Mutating an antibody Fv against a phage tail assembly chaperone

The starting design is an antibody Fv that sits across a loop and the neighboring helices of a phage tail assembly chaperone protein from an unclassified Enterobacter. Nobody measured binding here: every structure and effect comes from a prediction model.

Target: MISVNKTSLSAIDAEKIRARRDALLRDSDWSMMPDTPTDKNVWANYRQALRDITLQKKFPAEVVWPELPGRE

Starting design: VH: EVKLVESGGGLVQPGGSLRLACATSGFTGKYYSDSWVRQPPGKALEWLGFIKDTSNSETTEYSASVKGRFTISRDNSQSSLYLQMNTLRAEDSATYYCARTVYSPRELREYWGQGTLVTVSA VL: DIVMTQSPSSLAVSAGEKVTMNCKSSQSLLNSDTGKYYLAWYQQKPGQSPKLLIYWASRRASGVPDRFTGSGSGTDFALTISSVQAEDLAVYYCKQVLGSMTFGGGTKLEIK

This is the structural model for those sequences.
């Protein structure tokens, strides 16, 4: 039987979620340049939802990821 | 293959007008903007403005030096970018470049035409 | 308008030498949303159109050799070529892309 500290599992999950959030923020940096043909309000809201992922009630156990703008 | 080719340069008198064209081809991406940049002989590059399509309209921005005199427009059916230059002055003499910046999550690429020479002389 | 000042205006070095050229902006180029400095470097070889080398102060564009390194923050930026080659003969321009875009005056690199 594997016995794992519940606090350690929660810390690992939070680390993974933050890493994914940071990657999604980096992958959307292009959208915020002045000459990029994006709706800045839409992309800023997406990026803010990513920043606020750690404020969700069920973080880190359950996370609702914001949908990528303009996705096909 | 992505390609931009400027045309329409030439000799024009002060106070005159000239329309430059930039033929674009080989683009299949969704996120890009187009720019005009000029360079007087032996001098530095000068950004003039850009045009981009947003969800509901074209958006343009201009440098202070040309705002009100120059207009950037695009005709997507002809794959062409235009620079309308009015009230031309001697200091507008330069090689004019068009450029396209293509945006993606992983990289930014930028493509330039070869330039077209505009000479404003009495 | 954000004023961009490049120094030196020209320099000459031997092939294989390390070169650093500087670009200073009249205000910070930081975009607080992205955390990026909106500074680009361009190379213009004689008789050619400009070519994007570096964007966001330090990110190399596709196909740009590793010897080109962009650095800096705030208002002070540098382009370093770690071992200059003959084909690097060009004028180098910095450009701010935070607002109404502005080029610097250029630095001409010559090979002795």
């Amino acid at each position: 039987m594997i016995s794992v500290n519940k606090t350690s599992l929660s810390a690992i999950d939070a680390e993974k979620i933050r890493a994914r959030r940071d990657a999604l923020l980096r992958d959307s940096d292009w959208s915020m340049m002045p000459d990029t043909p994006t709706d800045k309000n839409v992309w800023a809201n997406y990026r803010q939802a990513l920043r606020d992922i750690t404020l969700q009630k069920k973080f880190p156990a359950e996370v609702v990821w914001p949908e990528l703008p303009g996705r096909e | 293959e992505v390609k931009l080719v400027e045309s329409g340069g030439g000799l024009v008198q002060p106070g005159g007008s000239l329309r430059l064209a930039c033929a674009t081809s080989g683009f299949t991406g969704k996120y890009y903007s187009d720019s005009w940049v000029r360079q007087p002989p032996g001098k530095a590059l000068e950004w003039l403005g850009f045009i981009k399509d947003t969800s509901n309209s074209e958006t343009t921005e201009y440098s202070a030096s040309v705002k009100g005199r120059f207009t950037i427009s695009r005709d997507n059916s002809q794959s062409s970018l235009y620079l309308q230059m009015n009230t031309l002055r001697a200091e507008d003499s330069a090689t004019y470049y068009c450029a396209r910046t293509v945006y993606s999550p992983r990289e930014l690429r930028e493509y330039w035409g070869q330039g077209t020479l505009v000479t404003v002389s009495a | 308008d954000i004023v961009m000042t490049q120094s030196p205006s020209s320099l000459a070095v031997s092939a294989g030498e390390k070169v650093t050229m500087n670009c200073k902006s009249s205000q910070s180029l930081l975009n607080s949303d992205t955390g990026k400095y909106y500074l680009a470097w361009y190379q213009q070889k004689p008789g050619q159109s400009p070519k994007l080398l570096i964007y966001w102060a330090s990110r190399r564009a596709s196909g740009v050799p590793d010897r080109f390194t962009g650095s800096g923050s705030g208002t002070d930026f540098a382009l370093t070529i770690s071992s200059v080659q003959a084909e690097d003969l060009a004028v180098y321009y910095c450009k701010q892309v935070l607002g109404s875009m502005t080029f610097g005056g250029g630095t001409k690199l010559e090979i002795k």

Numbering runs sequentially along each chain, with no antibody scheme. VH and VL residues gather around the target loop from M33 to T38, especially D35. VH CDR3 also reaches target D27 and W30, while VL CDR1 forms salt bridges with target D29, R47 and R51. Each candidate is built from, and compared with, the best design so far, called the working design.

The first candidate pairs VH Y103→Q with VL L98→Y. Y103 lies against target W30, M33, D35, T36 and P37 and hydrogen-bonds to D35, while L98 only grazes P34. The pair comes out behind in the prediction. Q103 keeps just W30 and T36, and Y98 still only grazes P34. Glutamine probably cannot replace a ring that offers both a broad surface and a hydroxyl.

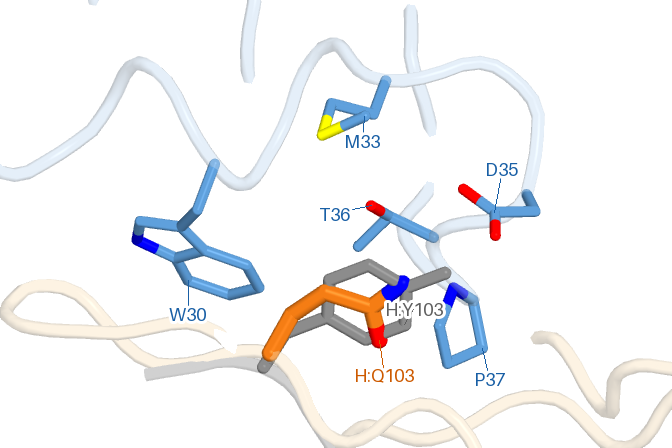
VH Y103→Q beside target W30, M33, D35, T36 and P37, with the old side chain gray, the new one orange and the target blue. Throughout, dashed lines are the polar contacts of just the one model drawn; some don't hold up in repeat predictions, and the text doesn't count them.

VH Y103→L changes the same tyrosine, along with VH D53→G at the fringe of target P37. This is predicted to destabilize the complex severely, and no reliable pose emerges. Leucine cannot hydrogen-bond to target D35, and glycine may loosen CDR2; either could contribute.

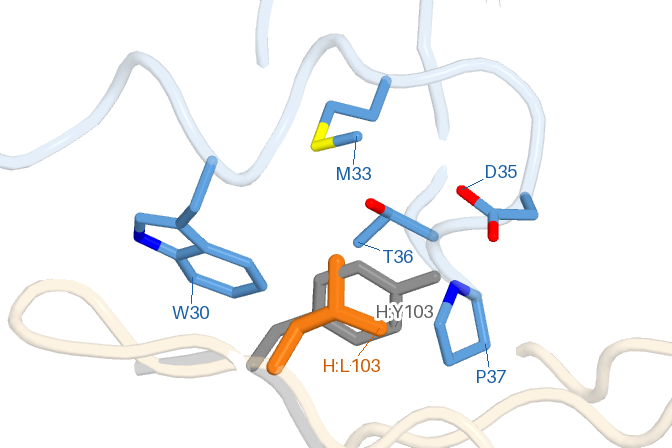
VH Y103→L with target W30, M33, D35, T36 and P37.

Next come VH S33→D and VL L98→A. S33 rests on target D35 and hydrogen-bonds to its backbone, and L98 brushes P34. The candidate falls far behind in the prediction and cannot be placed with confidence. Repulsion between the new aspartate and target D35 is a plausible cause, though it is not tested alone.

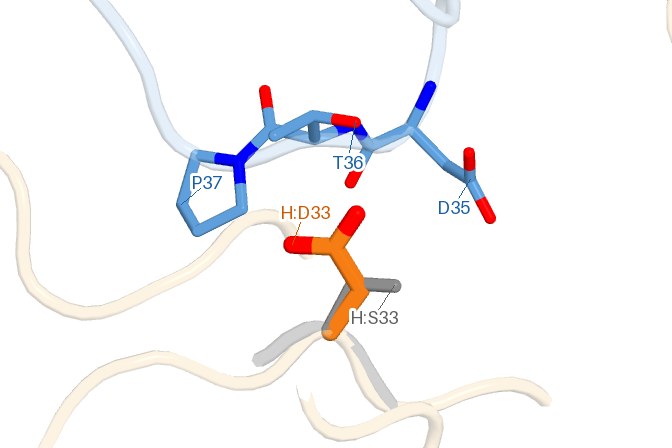
VH S33→D laid onto the earlier design's pose, near target D35, T36 and P37.

VH F50→I and VH Y103→N replace rings that both touch target D35, the tyrosine also spanning W30 to P37. The model predicts a large destabilization and leaves the binding mode uncertain. The smaller side chains likely leave the target loop poorly supported.

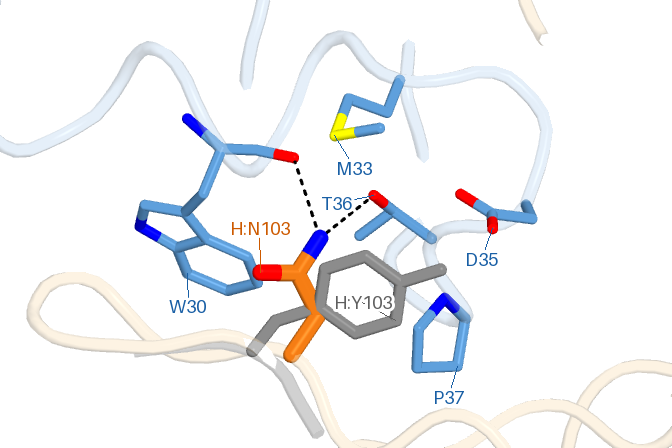
VH Y103→N with target W30, M33, D35, T36 and P37.

Another candidate combines VH K30→A, which has no lasting target contact, with VL D33→I. That aspartate touches target M32 and holds R47 and R51 through salt bridges and backbone hydrogen bonds. In the prediction, this one comes out behind. I33 retains M32 and the backbone bonds but loses the salt bridges, the likely cost. A new backbone bond from VH A30 to target R71 and a contact between VH T54 and target E72 apparently do not compensate.

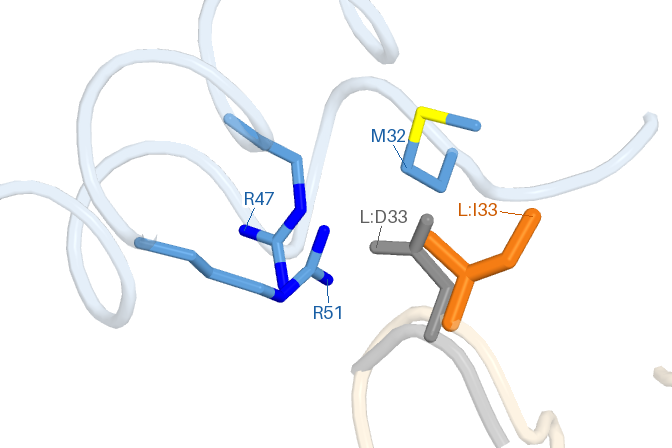
VL D33→I facing target M32, R47 and R51.

VH S33→N, F50→N and T101→H then arrive together with VL W56→R. S33 and F50 flank target D35, T101 has no consistent contact, and W56 covers target D29, W30 and M33. The set is predicted to destabilize the complex greatly, with no dependable pose. Trading aromatic surfaces for polar groups may be responsible, but no single mutation can be blamed.

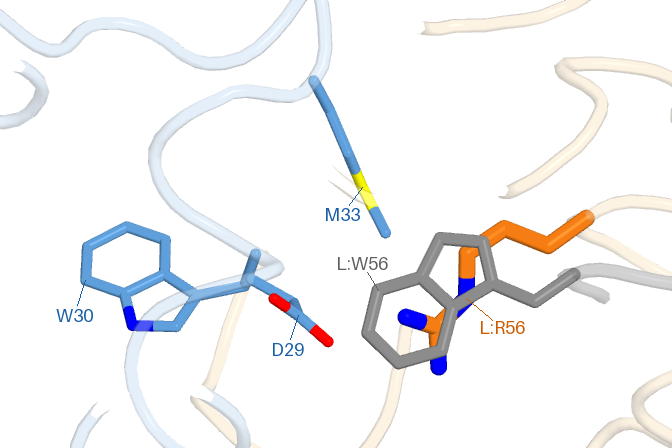
VL W56→R beside target D29, W30 and M33.

VH T54→V alters a residue with no regular target contact, and its partner, VL M101→P, alters one that leans on target D35. The prediction puts them behind. V54 reaches target P37 and D39, but P101 loses touch with the target and VH S33 stops packing against D35. Thinner support around D35 seems to outweigh the added surface.

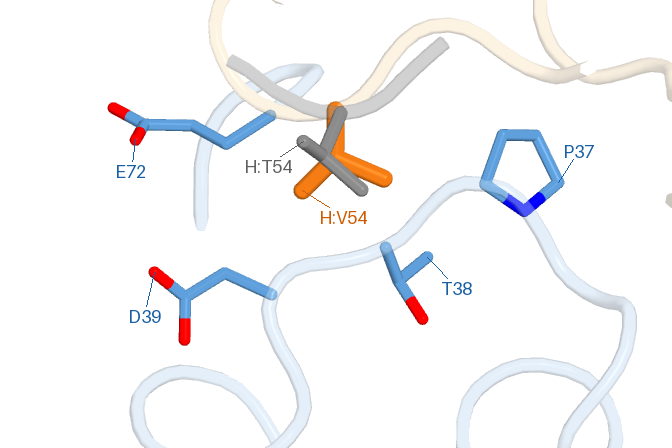
VH T54→V near target P37, T38, D39 and E72.

In VH Y32→E with VH S104→I, the original residues only skim the target, at P37 and W30 respectively. Predicted stability drops. E32 still skims P37, and I104 makes no persistent contact. VH R106 gains target D27, but VH P105 loses D27 and W30, suggesting that CDR3 shifts unfavorably.

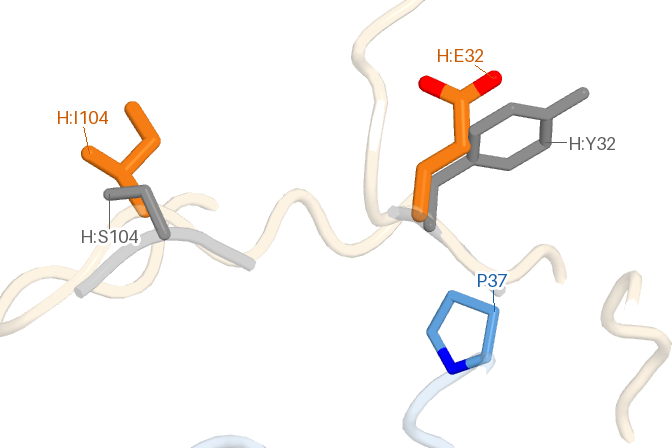
VH Y32→E and S104→I, with target P37.

The next candidate carries VH Y32→K and VL D33→E, L98→N and G99→Q. D33 is the salt-bridge partner of target R47 and R51, while Y32 lightly touches P37, and L98 and G99 lightly touch P34. It ends up behind in the prediction. E33 preserves the bridges and adds packing on R47, and VL K36 packs against target D29. However, Q99 drifts off the target and VH S33 loses its packing on D35. These small changes give no clear explanation.

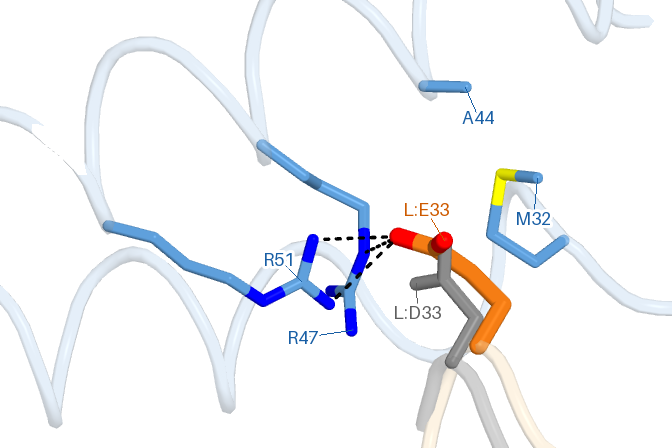
VL D33→E with target M32, A44, R47 and R51.

VH F50→V and VH L108→Q change residues that rest on target D35 and M33, respectively. The two designs come out about level in the prediction. V50 still meets D35, while Q108 hardly reaches M33. VH S33 loses its D35 packing, VH Y103 and K52 lose hydrogen bonds to D35 and T36, and VH E61 comes near the like-charged D35, so the contacts do not explain the tie. A ring at VH 50 appears dispensable, which points toward Y103→N in the earlier F50→I candidate. The working design stays as it is.

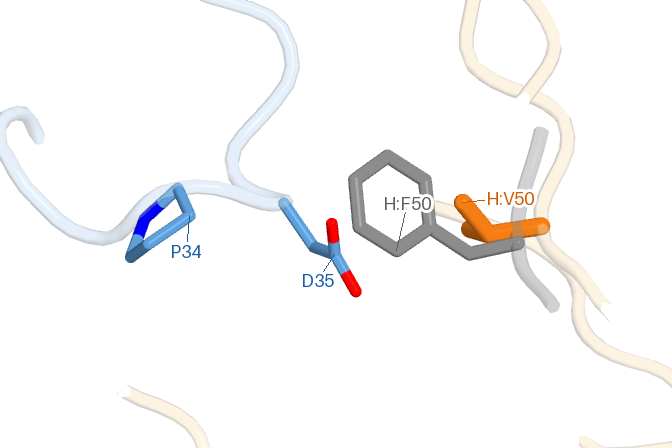
VH F50→V beside target P34 and D35.

VH F50→R is paired with VL D33→Y, changing a contact with target D35 and the acid that holds R47 and R51. This lands far behind in the prediction, without a trustworthy pose. Tyrosine cannot form those salt bridges, and arginine may be too long for the space by D35, despite its complementary charge.

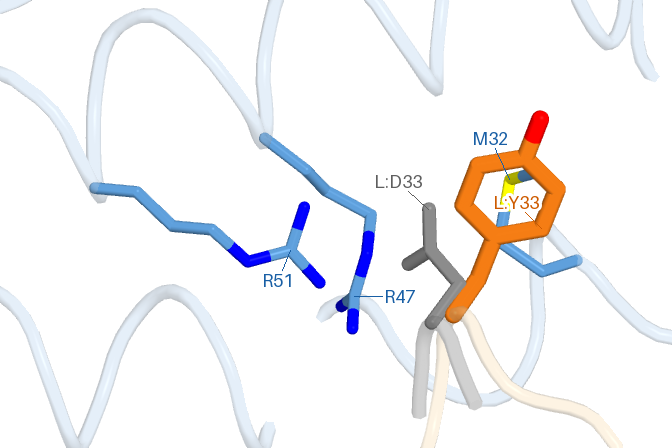
VL D33→Y with target M32, R47 and R51.

In VL CDR3, S100→L changes a residue with no stable contact, and M101→F changes the methionine against target D35. Together they are predicted to stabilize the complex. F101 covers both P34 and D35, and VL V97 now meets target M33, although VH Y103 gives up P37 and VH L108 gives up M33. L100 stays off the target. An aromatic face against the proline is the likeliest benefit, though leucine could help shape the loop. Both mutations enter the working design.

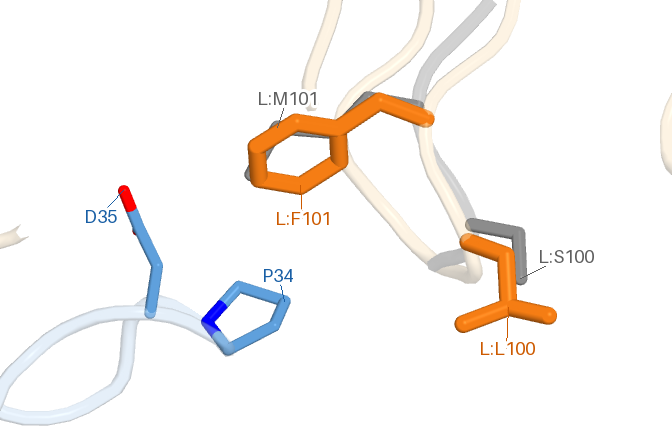
VL M101→F and S100→L near target P34 and D35.

On that background, VH R106→K is tried with VL L98→Y. R106 has no sustained contact, and L98 just brushes target P34. Predicted stability is essentially unchanged, and neither is kept. K106 forms a salt bridge with target D27, perhaps too exposed to add much, while Y98 still only brushes P34. This tolerance of Y98 suggests that Y103→Q drove the first candidate's loss.

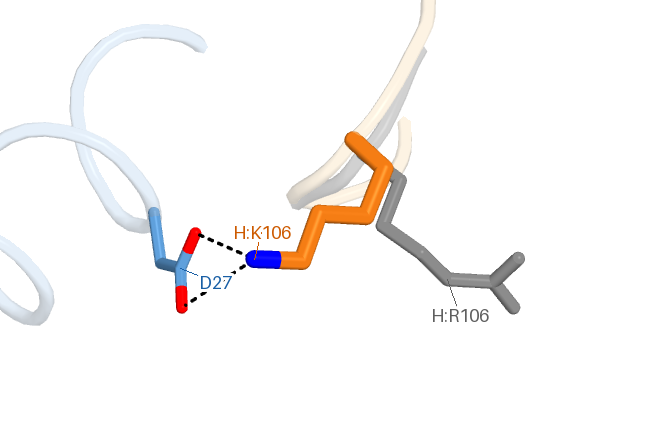
VH R106→K with target D27.

VH Y31→G and Y32→E replace neighboring CDR1 tyrosines. Y31 lies against target W30, P37 and T38, while Y32 grazes D35 and P37. The prediction has this candidate coming out behind. G31 retains only a faint touch on P37 and E32 has no regular contact, though VH S33 gains a hydrogen bond to the D35 backbone. Losing the Y31 ring probably matters, but Y32→E has now appeared twice in losing candidates and may share the cost.

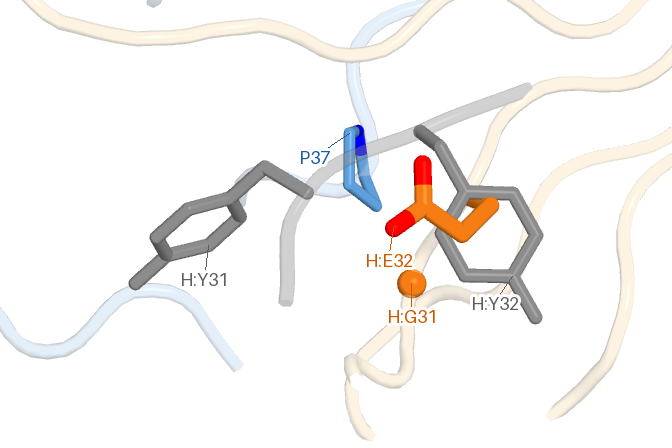
VH Y31→G and Y32→E near target P37, with the old binder laid onto the new pose.

VH T101→H and Y103→Q are next combined with VL N31→M and W56→S. T101 and N31 sit at the edges of target D35 and M32. Y103 covers W30, M33, D35 and T36, and W56 covers D29 and M33. A large destabilization is predicted, and the model settles on no convincing pose. Removing rings from both chains around target M33 is a reasonable suspect.

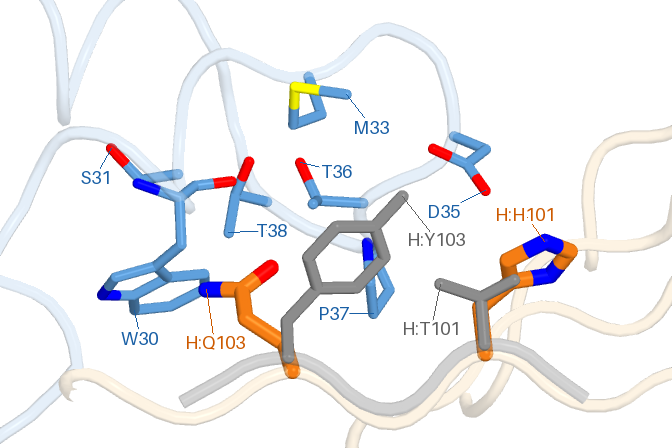
VH Y103→Q and T101→H laid onto the earlier design's pose, with target W30, S31, M33 and D35 through T38.

VH G29→A and VL L30→F change CDR1 residues that have no steady hold on the target. The candidate finishes roughly even in the prediction. Neither new side chain engages the target, which probably explains the indifference, and neither is carried forward.

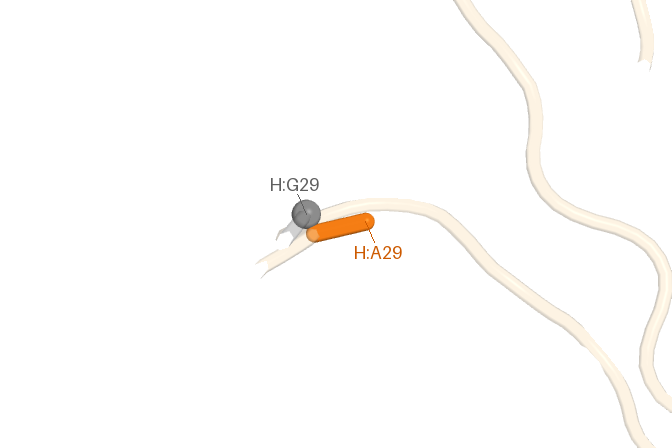
VH G29→A, with no target residue close enough to draw.

Another set is VH Y31→F, T101→H and Y103→R with VL Y38→D. Y31 touches target W30, P37 and T38, T101 grazes D35, Y103 spans W30 to T36, and Y38 lies against M33 and P34. It comes out far behind in the prediction. R103 touches M33 and forms a salt bridge with D35, which H101 also meets. But R103 loses W30 and T36, F31 keeps only P37, and D38 loses contact. VH K52 and P105 also let go of target P37 and D27. The new charge pair seems a poor exchange for so much packing.

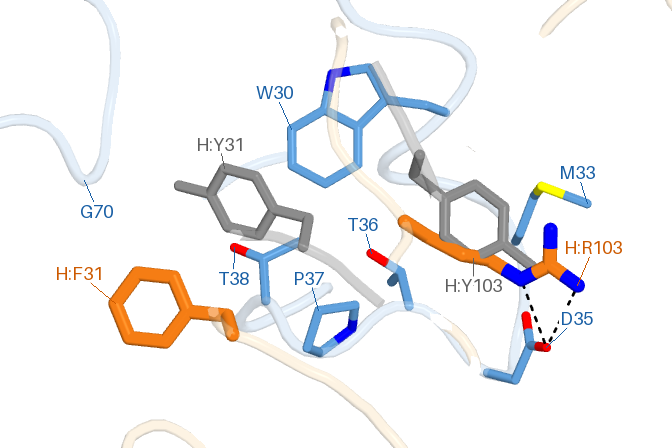
VH Y103→R and Y31→F with target W30, M33, D35 through T38, and G70.

VH T54→V returns, now with VH S57→T, VH L108→I and VL R59→T. None of these positions has a consistent target contact in the working design. The combination comes out ahead in the prediction and is kept. Only V54 gains a contact, against target P37. A small nonpolar side chain suits proline, and the result suggests that M101→P was the liability when valine appeared earlier. The other mutations may act indirectly, so valine cannot take sole credit.

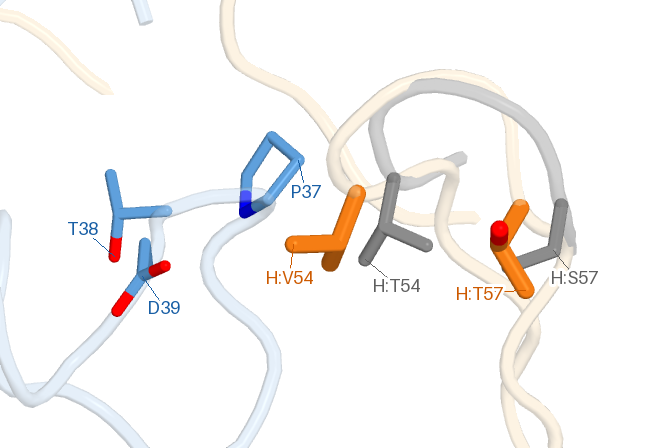
VH T54→V and S57→T near target P37, T38 and D39.

That candidate is the best overall, carrying VH T54→V, S57→T and L108→I and VL R59→T, S100→L and M101→F. It comes out far ahead of the start in the prediction, with moderate confidence in the modelled interface.

Final design: VH: EVKLVESGGGLVQPGGSLRLACATSGFTGKYYSDSWVRQPPGKALEWLGFIKDVSNTETTEYSASVKGRFTISRDNSQSSLYLQMNTLRAEDSATYYCARTVYSPREIREYWGQGTLVTVSA VL: DIVMTQSPSSLAVSAGEKVTMNCKSSQSLLNSDTGKYYLAWYQQKPGQSPKLLIYWASTRASGVPDRFTGSGSGTDFALTISSVQAEDLAVYYCKQVLGLFTFGGGTKLEIK

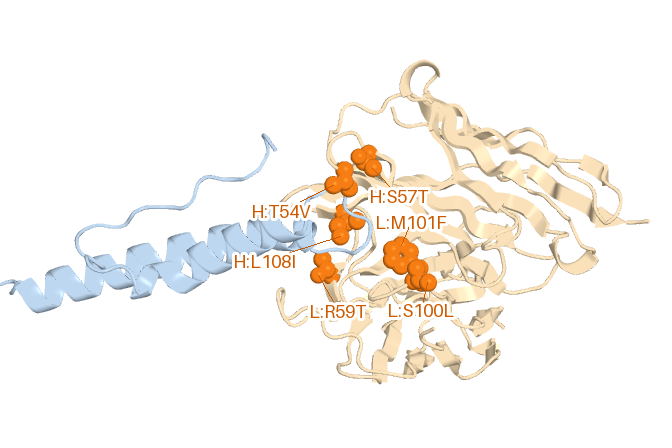
The final complex, with the target pale blue, the binder pale orange and the side chains that differ from the start as orange spheres.

For this target, the predictions favor aromatic and nonpolar cover over W30 and the M33 to T38 loop. VH Y103 looks central, combining a ring with a hydrogen bond to target D35, and VH Y31, VL Y38 and VL W56 supply further aromatic surface. The favored designs add phenylalanine at VL 101 against target P34 and valine at VH 54 against P37, while VH 50 tolerates a smaller nonpolar residue. The polar contacts retained are a small hydrogen-bonding serine at VH 33, VH K52 on the target loop's backbone, an acid at VL 33 facing target R47 and R51, and VL K36 opposite target D29.

The predictions argue against replacing VH Y103 or the other rings on that loop, putting an acid beside target D35, placing proline at VL 101, removing the charge at VL 33, or trading broad packing for a salt bridge. Every candidate changes several residues at once, so these single-position preferences remain inferences.